User: The target is a bacterial Nudix hydrolase domain-containing protein.

Target sequence: MGFHDLYRMSSHAVITNHQQQVLLLKATYANQAWGLPGGGLDVGETIHQALLRECQEELGCTVEIAYLSGVYYHSAVNSHAFIFRCYLPEQAQIKLSDEHSAYEWFNLDELTDVQQKRVQDCLSFQGMVQSASF

Starting nanobody, numbered sequentially along the chain: QVQLVESGGGMVQPGGSLRLSCAASGFTDDDWTMSWVRRAPGKGPEWVSDILLISGRIWYADSVKGRFTISRDNAKNTLYLQMNSLKPEDTALYYCARIKLGGDFGLAHWGQGTQVTVSS

Predicted starting complex, target first:
């Protein structure tokens, strides 16, 4: 029985501009990749609380959550990633923390296949939460 | 098999220039960034510059913006970093890296690095 097996969990935001480009942040940690705003859950948090906290830390504002669009298992890191559709407040200015060195808006066709799947599922959401394993 | 081999490091006086090269082989897909990352003595890795292979978009860390230029030679499958106006704080082991775009938990290939030393 795997009752004591542990999984990592994270919450991430899909935020777009008027041209339907997706916001990515350049990490100063890990492999210093471009990724969606978000991060791992702290002990005792819901996936929504983690999303709001991470986005506040990383973007300097409180994002508005519209919906959870999908949950994706990433086998290489034994992690479940929760993908939310989010919007910046109307007057928000992005203010990065020391955890990120840059932000940029990306066209969907610039994303990896995995990220395209997660973002496309989010933007085409019809009410059924999607799942996949990578 | 993916291989990344850096070269072009060396010793140079402040204000000098160096051009680093990264010979790349063993891959054909374009959904990666090519990166320069440096590690100064006693410090963790510091990102320097990215080029996105699929679109050619380029980014620089603030600390090197205006002084360093990343480029790629498609004929030789080689990534370059032209470093001008070098400062002692640029002293580091410089790595070429191939990093999967999108933060999908860390698929990356790294070279062994080339040393750059800036001192008078």
């Amino acid at each position: 029985m795997g009752f004591h097996d542990l999984y990592r969990m994270s919450s991430h935001a899909v935020i777009t501009n008027h041209q339907q480009q997706v916001l990515l942040l350049k990490a100063t940690y890990a492999n210093q990749a471009w990724g969606l705003p978000g991060g791992g859950l702290d002990v005792g948090e819901t996936i929504h609380q983690a999303l709001l906290r991470e986005c506040q830390e990383e973007l300097g504002c409180t994002v508005e959550i519209a919906y959870l669009s999908g949950v994706y298992y990433h086998s290489a890191v034994n992690s479940h990633a929760f993908i939310f559709r989010c919007y910046l407040p109307e007057q928000a200015q992005i203010k990065l923390s020391d955890e990120h060195s840059a932000y940029e808006w990306f066209n969907l066709d610039e994303l990896t296949d995995v990220q395209q799947k997660r973002v496309q599922d989010c933007l085409s959401f019809q009410g059924m939460v999607q799942s996949a394993s990578f | 098999q993916v291989q990344l081999v850096e070269s072009g490091g060396g010793m140079v006086q402040p204000g000098g220039s160096l051009r680093l090269s990264c010979a790349a082989s063993g891959f054909t897909d374009d959904d990666w960034t090519m990166s320069w990352v440096r590690r100064a003595p006693g410090k963790g890795p510091e990102w320097v510059s990215d080029i996105l292979l699929i679109s050619g978009r380029i980014w620089y860390a603030d600390s090197v913006k205006g002084r360093f230029t990343i480029s790629r030679d498609n004929a030789k499958n080689t990534l370059y970093l032209q470093m001008n106006s070098l400062k002692p704080e640029d002293t580091a082991l410089y790595y070429c890296a191939r990093i999967k775009l999108g933060g999908d938990f860390g698929l990356a290939h790294w070279g062994q690095g080339t040393q750059v030393t800036v001192s008078s």

All structures and binding outcomes here are computed predictions, not measurements.

In the first trial, is D31->P + D50->I + L101->Y likely to make the binder stickier?

Advisor: No, likely less sticky. In the starting binder, D31 rests against target T112, D50 forms a salt bridge with target K26 and a hydrogen bond with W34, and L101 lies against target W34 and F106. Isoleucine cannot replace those polar bonds, and tyrosine may crowd the aromatic patch, but the variant has no reliable pose to check.

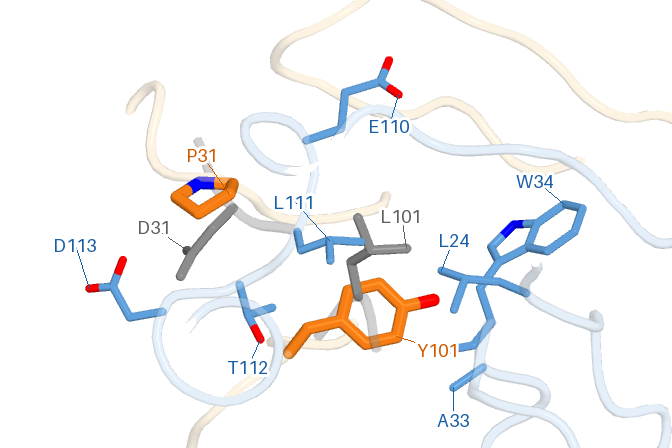
L101->Y and D31->P overlaid on the earlier pose near target W34 and T112, with old side chains gray, new ones orange and target residues blue. Throughout, dashed lines are the polar contacts of just the one model drawn; some don't hold up in repeat predictions, and the text doesn't count them.

User: Is binding better after R57->E + D104->H, or not?

Advisor: Not better; it is predicted to be worse. Binder R57 pairs with target E104 and E110, and binder D104 with target R118. The variant's placement is uncertain, but reversing one charge and removing the other probably breaks these salt bridges.

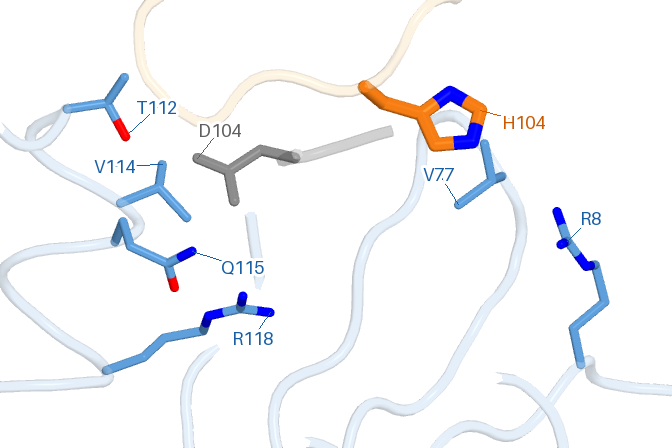
D104->H overlaid on the earlier pose near target Q115 and R118.

User: Is R57->F alone bad news for binding?

Advisor: Yes, the prediction is bad news. Besides its salt bridges, this CDR2 arginine hydrogen-bonds to the backbone of target W105. No dependable pose emerges with phenylalanine, which suggests that bulk cannot substitute for charge and hydrogen bonding here.

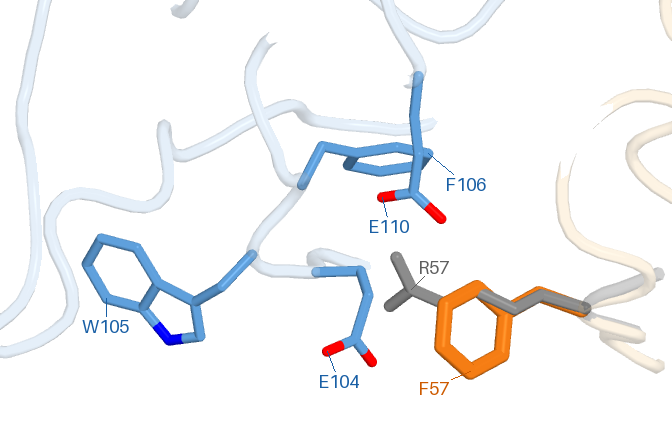
R57->F overlaid on the earlier pose beside target E104, W105 and E110.

User: Does R57->N + D104->L + G106->T push affinity up or down?

Advisor: Down, as modelled. Both salt-bridging side chains lose their charge, and threonine may constrain CDR3 where the G106 backbone bonds to target N31. Without a trustworthy pose, these remain inferences.

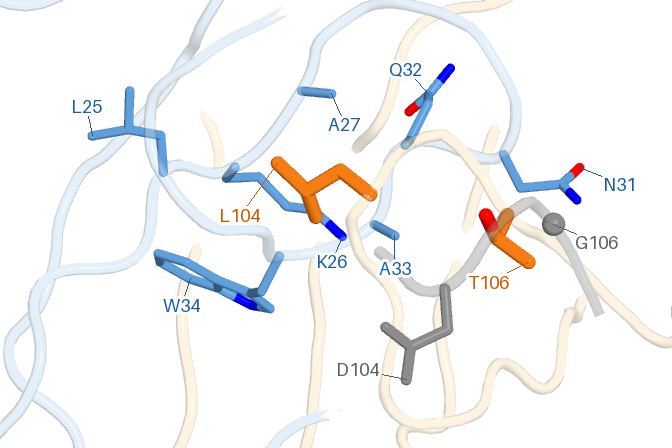
D104->L and G106->T overlaid on the earlier pose near target N31 and W34.

User: Is G103->K + D104->G better, worse or the same as the best design so far?

Advisor: Worse, by prediction. Binder G103 bonds backbone to backbone with target W34, a close approach that lysine may obstruct, while losing D104 removes the partner of target R118. The new contacts are uncertain.

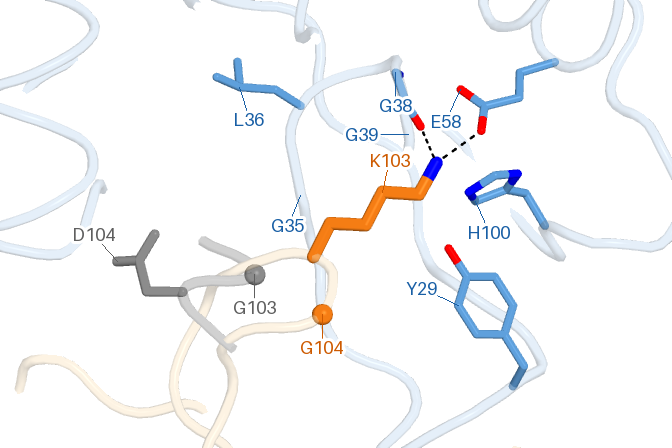
G103->K and D104->G with target Y29, G35 and E58.

User: I'm deciding whether to order R57->V + D104->T. Does it bind better or worse?

Advisor: Worse; predicted binding drops, so the starting design stays. The variant cannot be placed reliably, but these short, neutral side chains presumably forfeit the salt bridges to target E104, E110 and R118.

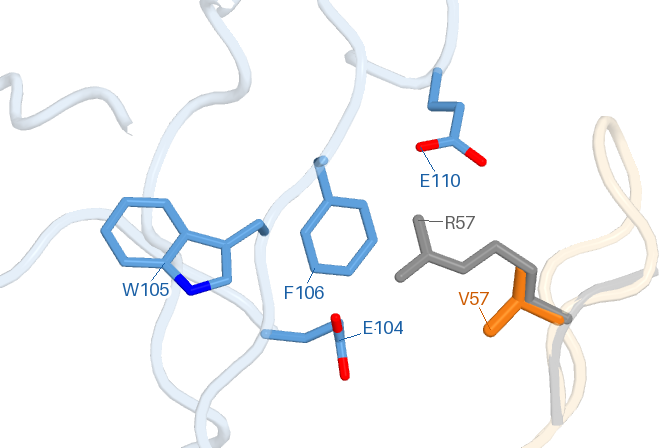
R57->V overlaid on the earlier pose near target E104 and E110.

User: Is S55->N likely to make the binder stickier?

Advisor: Yes, likely stickier, and the mutation carries forward. Both side chains at this CDR2 position hydrogen-bond to target E110, though the longer amide may reach it more comfortably. Elsewhere, binder W110 gains contact with target Q32, and binder R57 loses its packing against target E110 while keeping the salt bridge. The contacts do not clearly explain the gain.

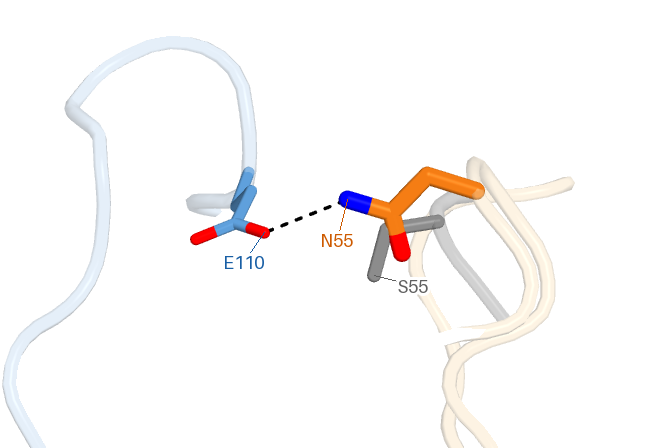
S55->N beside target E110.

User: Is binding better after S35->D + I54->R + F105->Y, or not?

Advisor: Better, yes, in the prediction, and all three are kept. In CDR1, S35 only grazes target K26, whereas aspartate forms a salt bridge with it. In CDR2, I54 hardly reaches target D109, whereas arginine bonds to the backbones of D109 and L111. In CDR3, tyrosine preserves the ring's contact with target H74 and V77 and adds hydrogen bonds to S10 and S79. Each mutation adds polar contacts, so any could contribute.

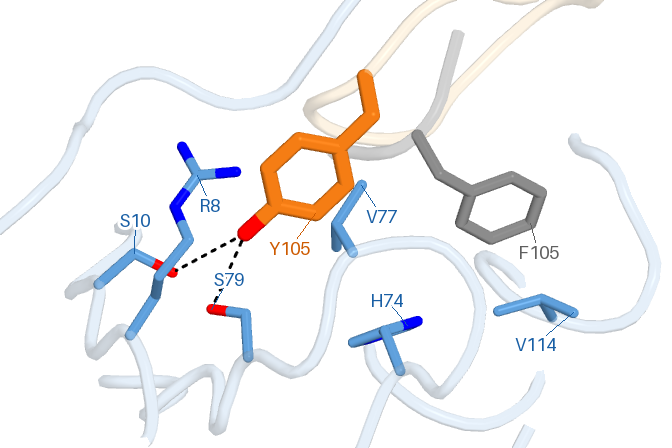
F105->Y among target S10, H74, V77 and S79.

User: Is L52->R + D104->E + Y105->I bad news for binding?

Advisor: Yes, predicted binding is far worse. Binder position 52 trades packing against target E110 for bonds to the backbones of E110 and L111. The binder's new glutamate touches target H74 and lacks aspartate's salt bridge to R118, despite the same charge. Isoleucine retains only target V77 among tyrosine's partners. The CDR3 losses may outweigh the new bonds, and binder D31 also comes close to the like-charged target D113.

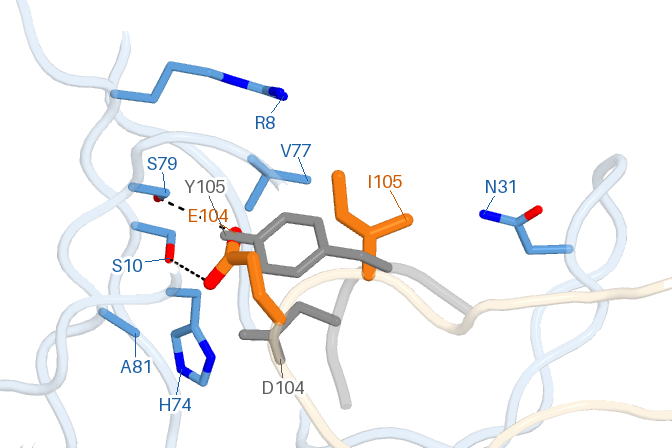
D104->E and Y105->I near target S10, H74, V77 and S79.

User: Does A108->S push affinity up or down?

Advisor: Neither direction, the prediction suggests, so alanine stays. It sits in CDR3 against target N31, while serine finds no lasting partner, and binder W110 also loses its contacts with N31. These particular contacts seem to matter little.

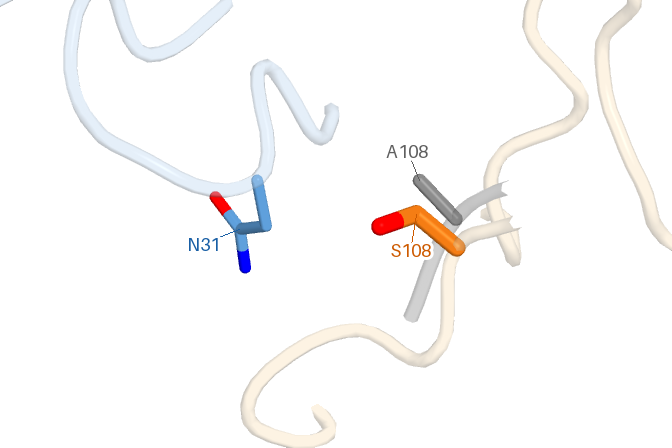
A108->S beside target N31.

User: Is R54->W + W59->Y better, worse or the same as the best design so far?

Advisor: Far worse, as computed. Tryptophan at 54 replaces arginine's bonds to the target D109 and L111 backbones with one to the E110 backbone, and leans on L111 and T112. Tyrosine at 59 keeps the same target neighbours, W34, E104 and F106. However, binder N55 loses its bond to target E110, and binder R57 its bond to target W105, so the cost may lie in disturbing the rest of CDR2.

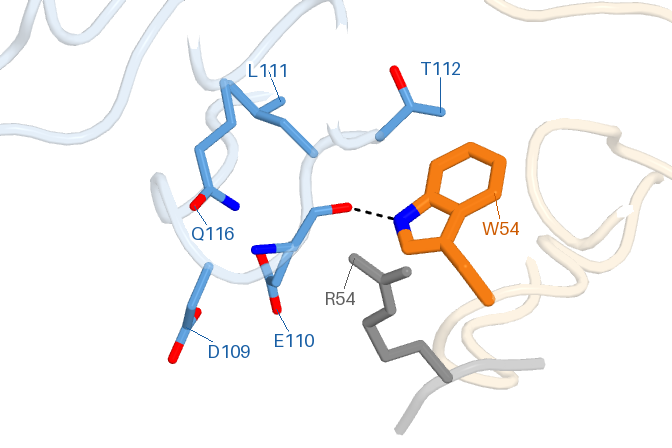
R54->W near target D109, E110, L111 and T112.

User: If I order D50->R + W59->Y + K100->L, should I expect better or worse binding?

Advisor: Worse; expected binding drops sharply, and no credible pose emerges. Arginine puts a positive charge where binder D50 pairs with target K26, making repulsion plausible. The other mutations alter side chains that touch target W34, E104, F106 and T112, so they may share the blame.

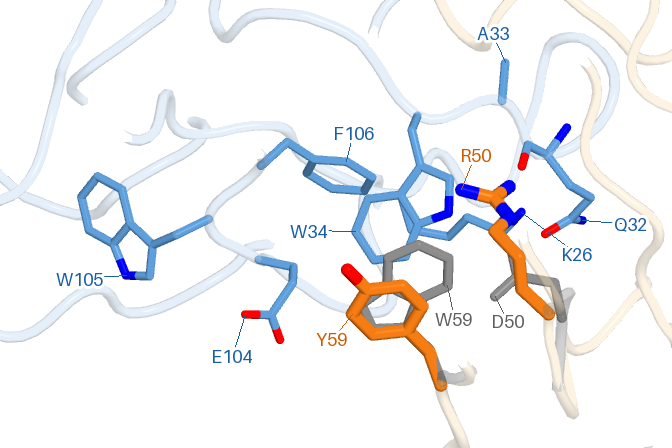
D50->R and W59->Y overlaid on the earlier pose near target K26, W34 and F106.

User: Is W32->M + L101->G likely to make the binder stickier?

Advisor: Yes, likely stickier, and this becomes the best design so far. W32 in CDR1 has no stable target contact, but methionine settles against target W34, F106 and T112. Glycine gives up leucine's hold on those same two rings and bonds through its backbone to target Q115. Removing leucine may make room for methionine, though neither mutation is tested alone. Binder R54 also gains a salt bridge with target D113, while binder G102 loses its backbone bond to target W34.

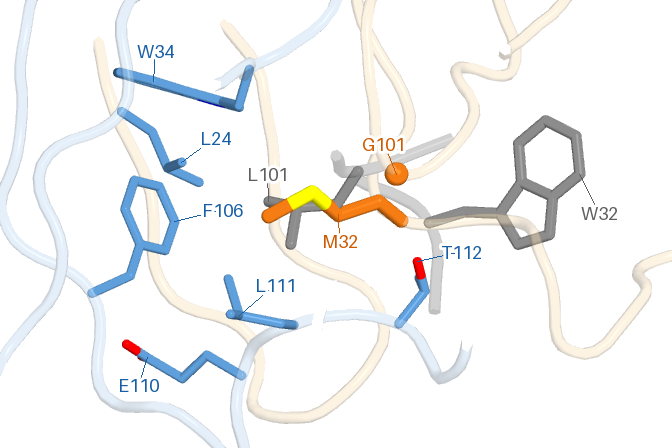
L101->G and W32->M beside target W34, F106 and T112.

User: Is binding better after R57->G + G106->N, or not?

Advisor: Not better; it is modelled as far worse. Glycine removes the side chain bridging target E104 and E110, consistent with the other R57 replacements. Asparagine may also distort the binder's backbone where it bonds to target N31, but the pose is too uncertain to tell.

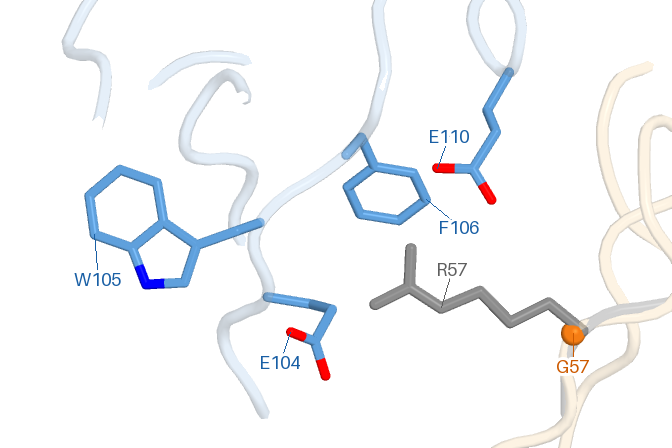
R57->G overlaid on the earlier pose beside target E104, W105 and E110.

User: Is D30->E + L52->D + G103->L bad news for binding?

Advisor: Yes, very bad news in the prediction. Binder D30 only brushes target T112, so the other mutations are likelier causes. Aspartate at 52 brings negative charge to where leucine touches target E110, and leucine adds bulk where the G103 backbone now bonds to target N31. There is no reliable pose to confirm either idea.

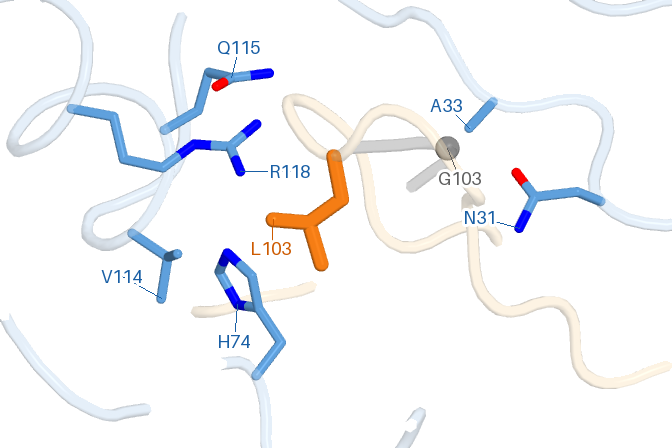
G103->L overlaid on the earlier pose near target N31, H74 and R118.

User: Does D30->A + D31->L + G103->S push affinity up or down?

Advisor: Down, and steeply, as predicted. Both binder aspartates skim target T112, and their replacements make no consistent contact. Serine touches target G35 in place of glycine's backbone bond to N31, while binder V37 and W110 lose contact with target Q32. A shift in CDR3 may be responsible, though other contacts form and the cause is unclear.

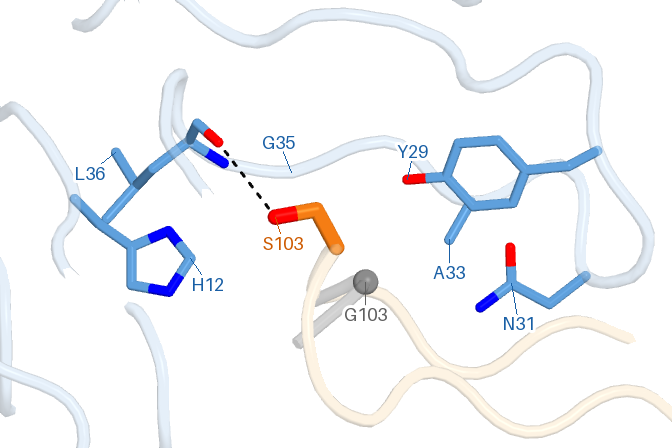
G103->S near target N31, A33 and G35.

User: Which design ranks best overall?

Advisor: The one carrying W32->M + S35->D + I54->R + S55->N + L101->G + F105->Y. It is predicted to bind far better than the start, with a confidently modelled interface.

Final sequence: QVQLVESGGGMVQPGGSLRLSCAASGFTDDDMTMDWVRRAPGKGPEWVSDILLRNGRIWYADSVKGRFTISRDNAKNTLYLQMNSLKPEDTALYYCARIKGGGDYGLAHWGQGTQVTVSS

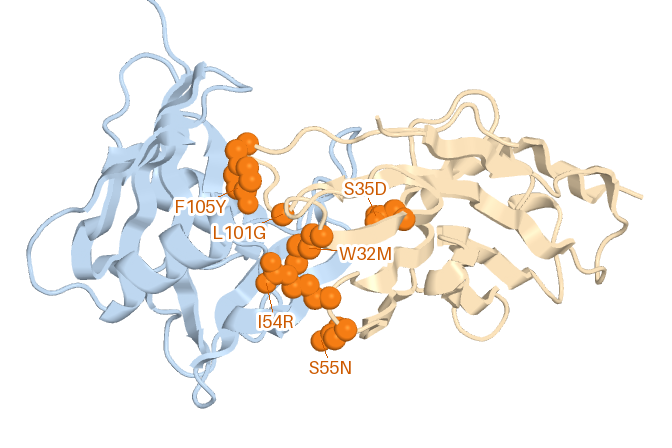
The whole final complex, with the target pale blue, the binder pale orange and side chains that differ from the start as orange spheres.

User: What does this target want from a binder?

Advisor: The predictions favor matching charges. Binder R57 faces target E104 and E110, binder R54 reaches target D113, binder D35 and D50 pair with target K26, and binder D104 pairs with target R118. Single mutations support arginine at 57 and asparagine at 55, which hydrogen-bonds to target E110; the other preferences rest on contacts and combined mutations.

They also favor covering target W34 and F106 with large hydrophobic side chains, here binder M32 and W59. Tyrosine suits binder position 105, where it ends up against target H74, V114 and R118 and bonds to the Q115 backbone. Glycines at binder positions 101, 103 and 106 appear to let the CDR3 backbone approach target Q115 and N31.

The changes to avoid, on these predictions, are removing or reversing the paired charges, placing an acid beside target E110, losing the ring at binder position 105, and adding side chains at binder positions 103 or 106.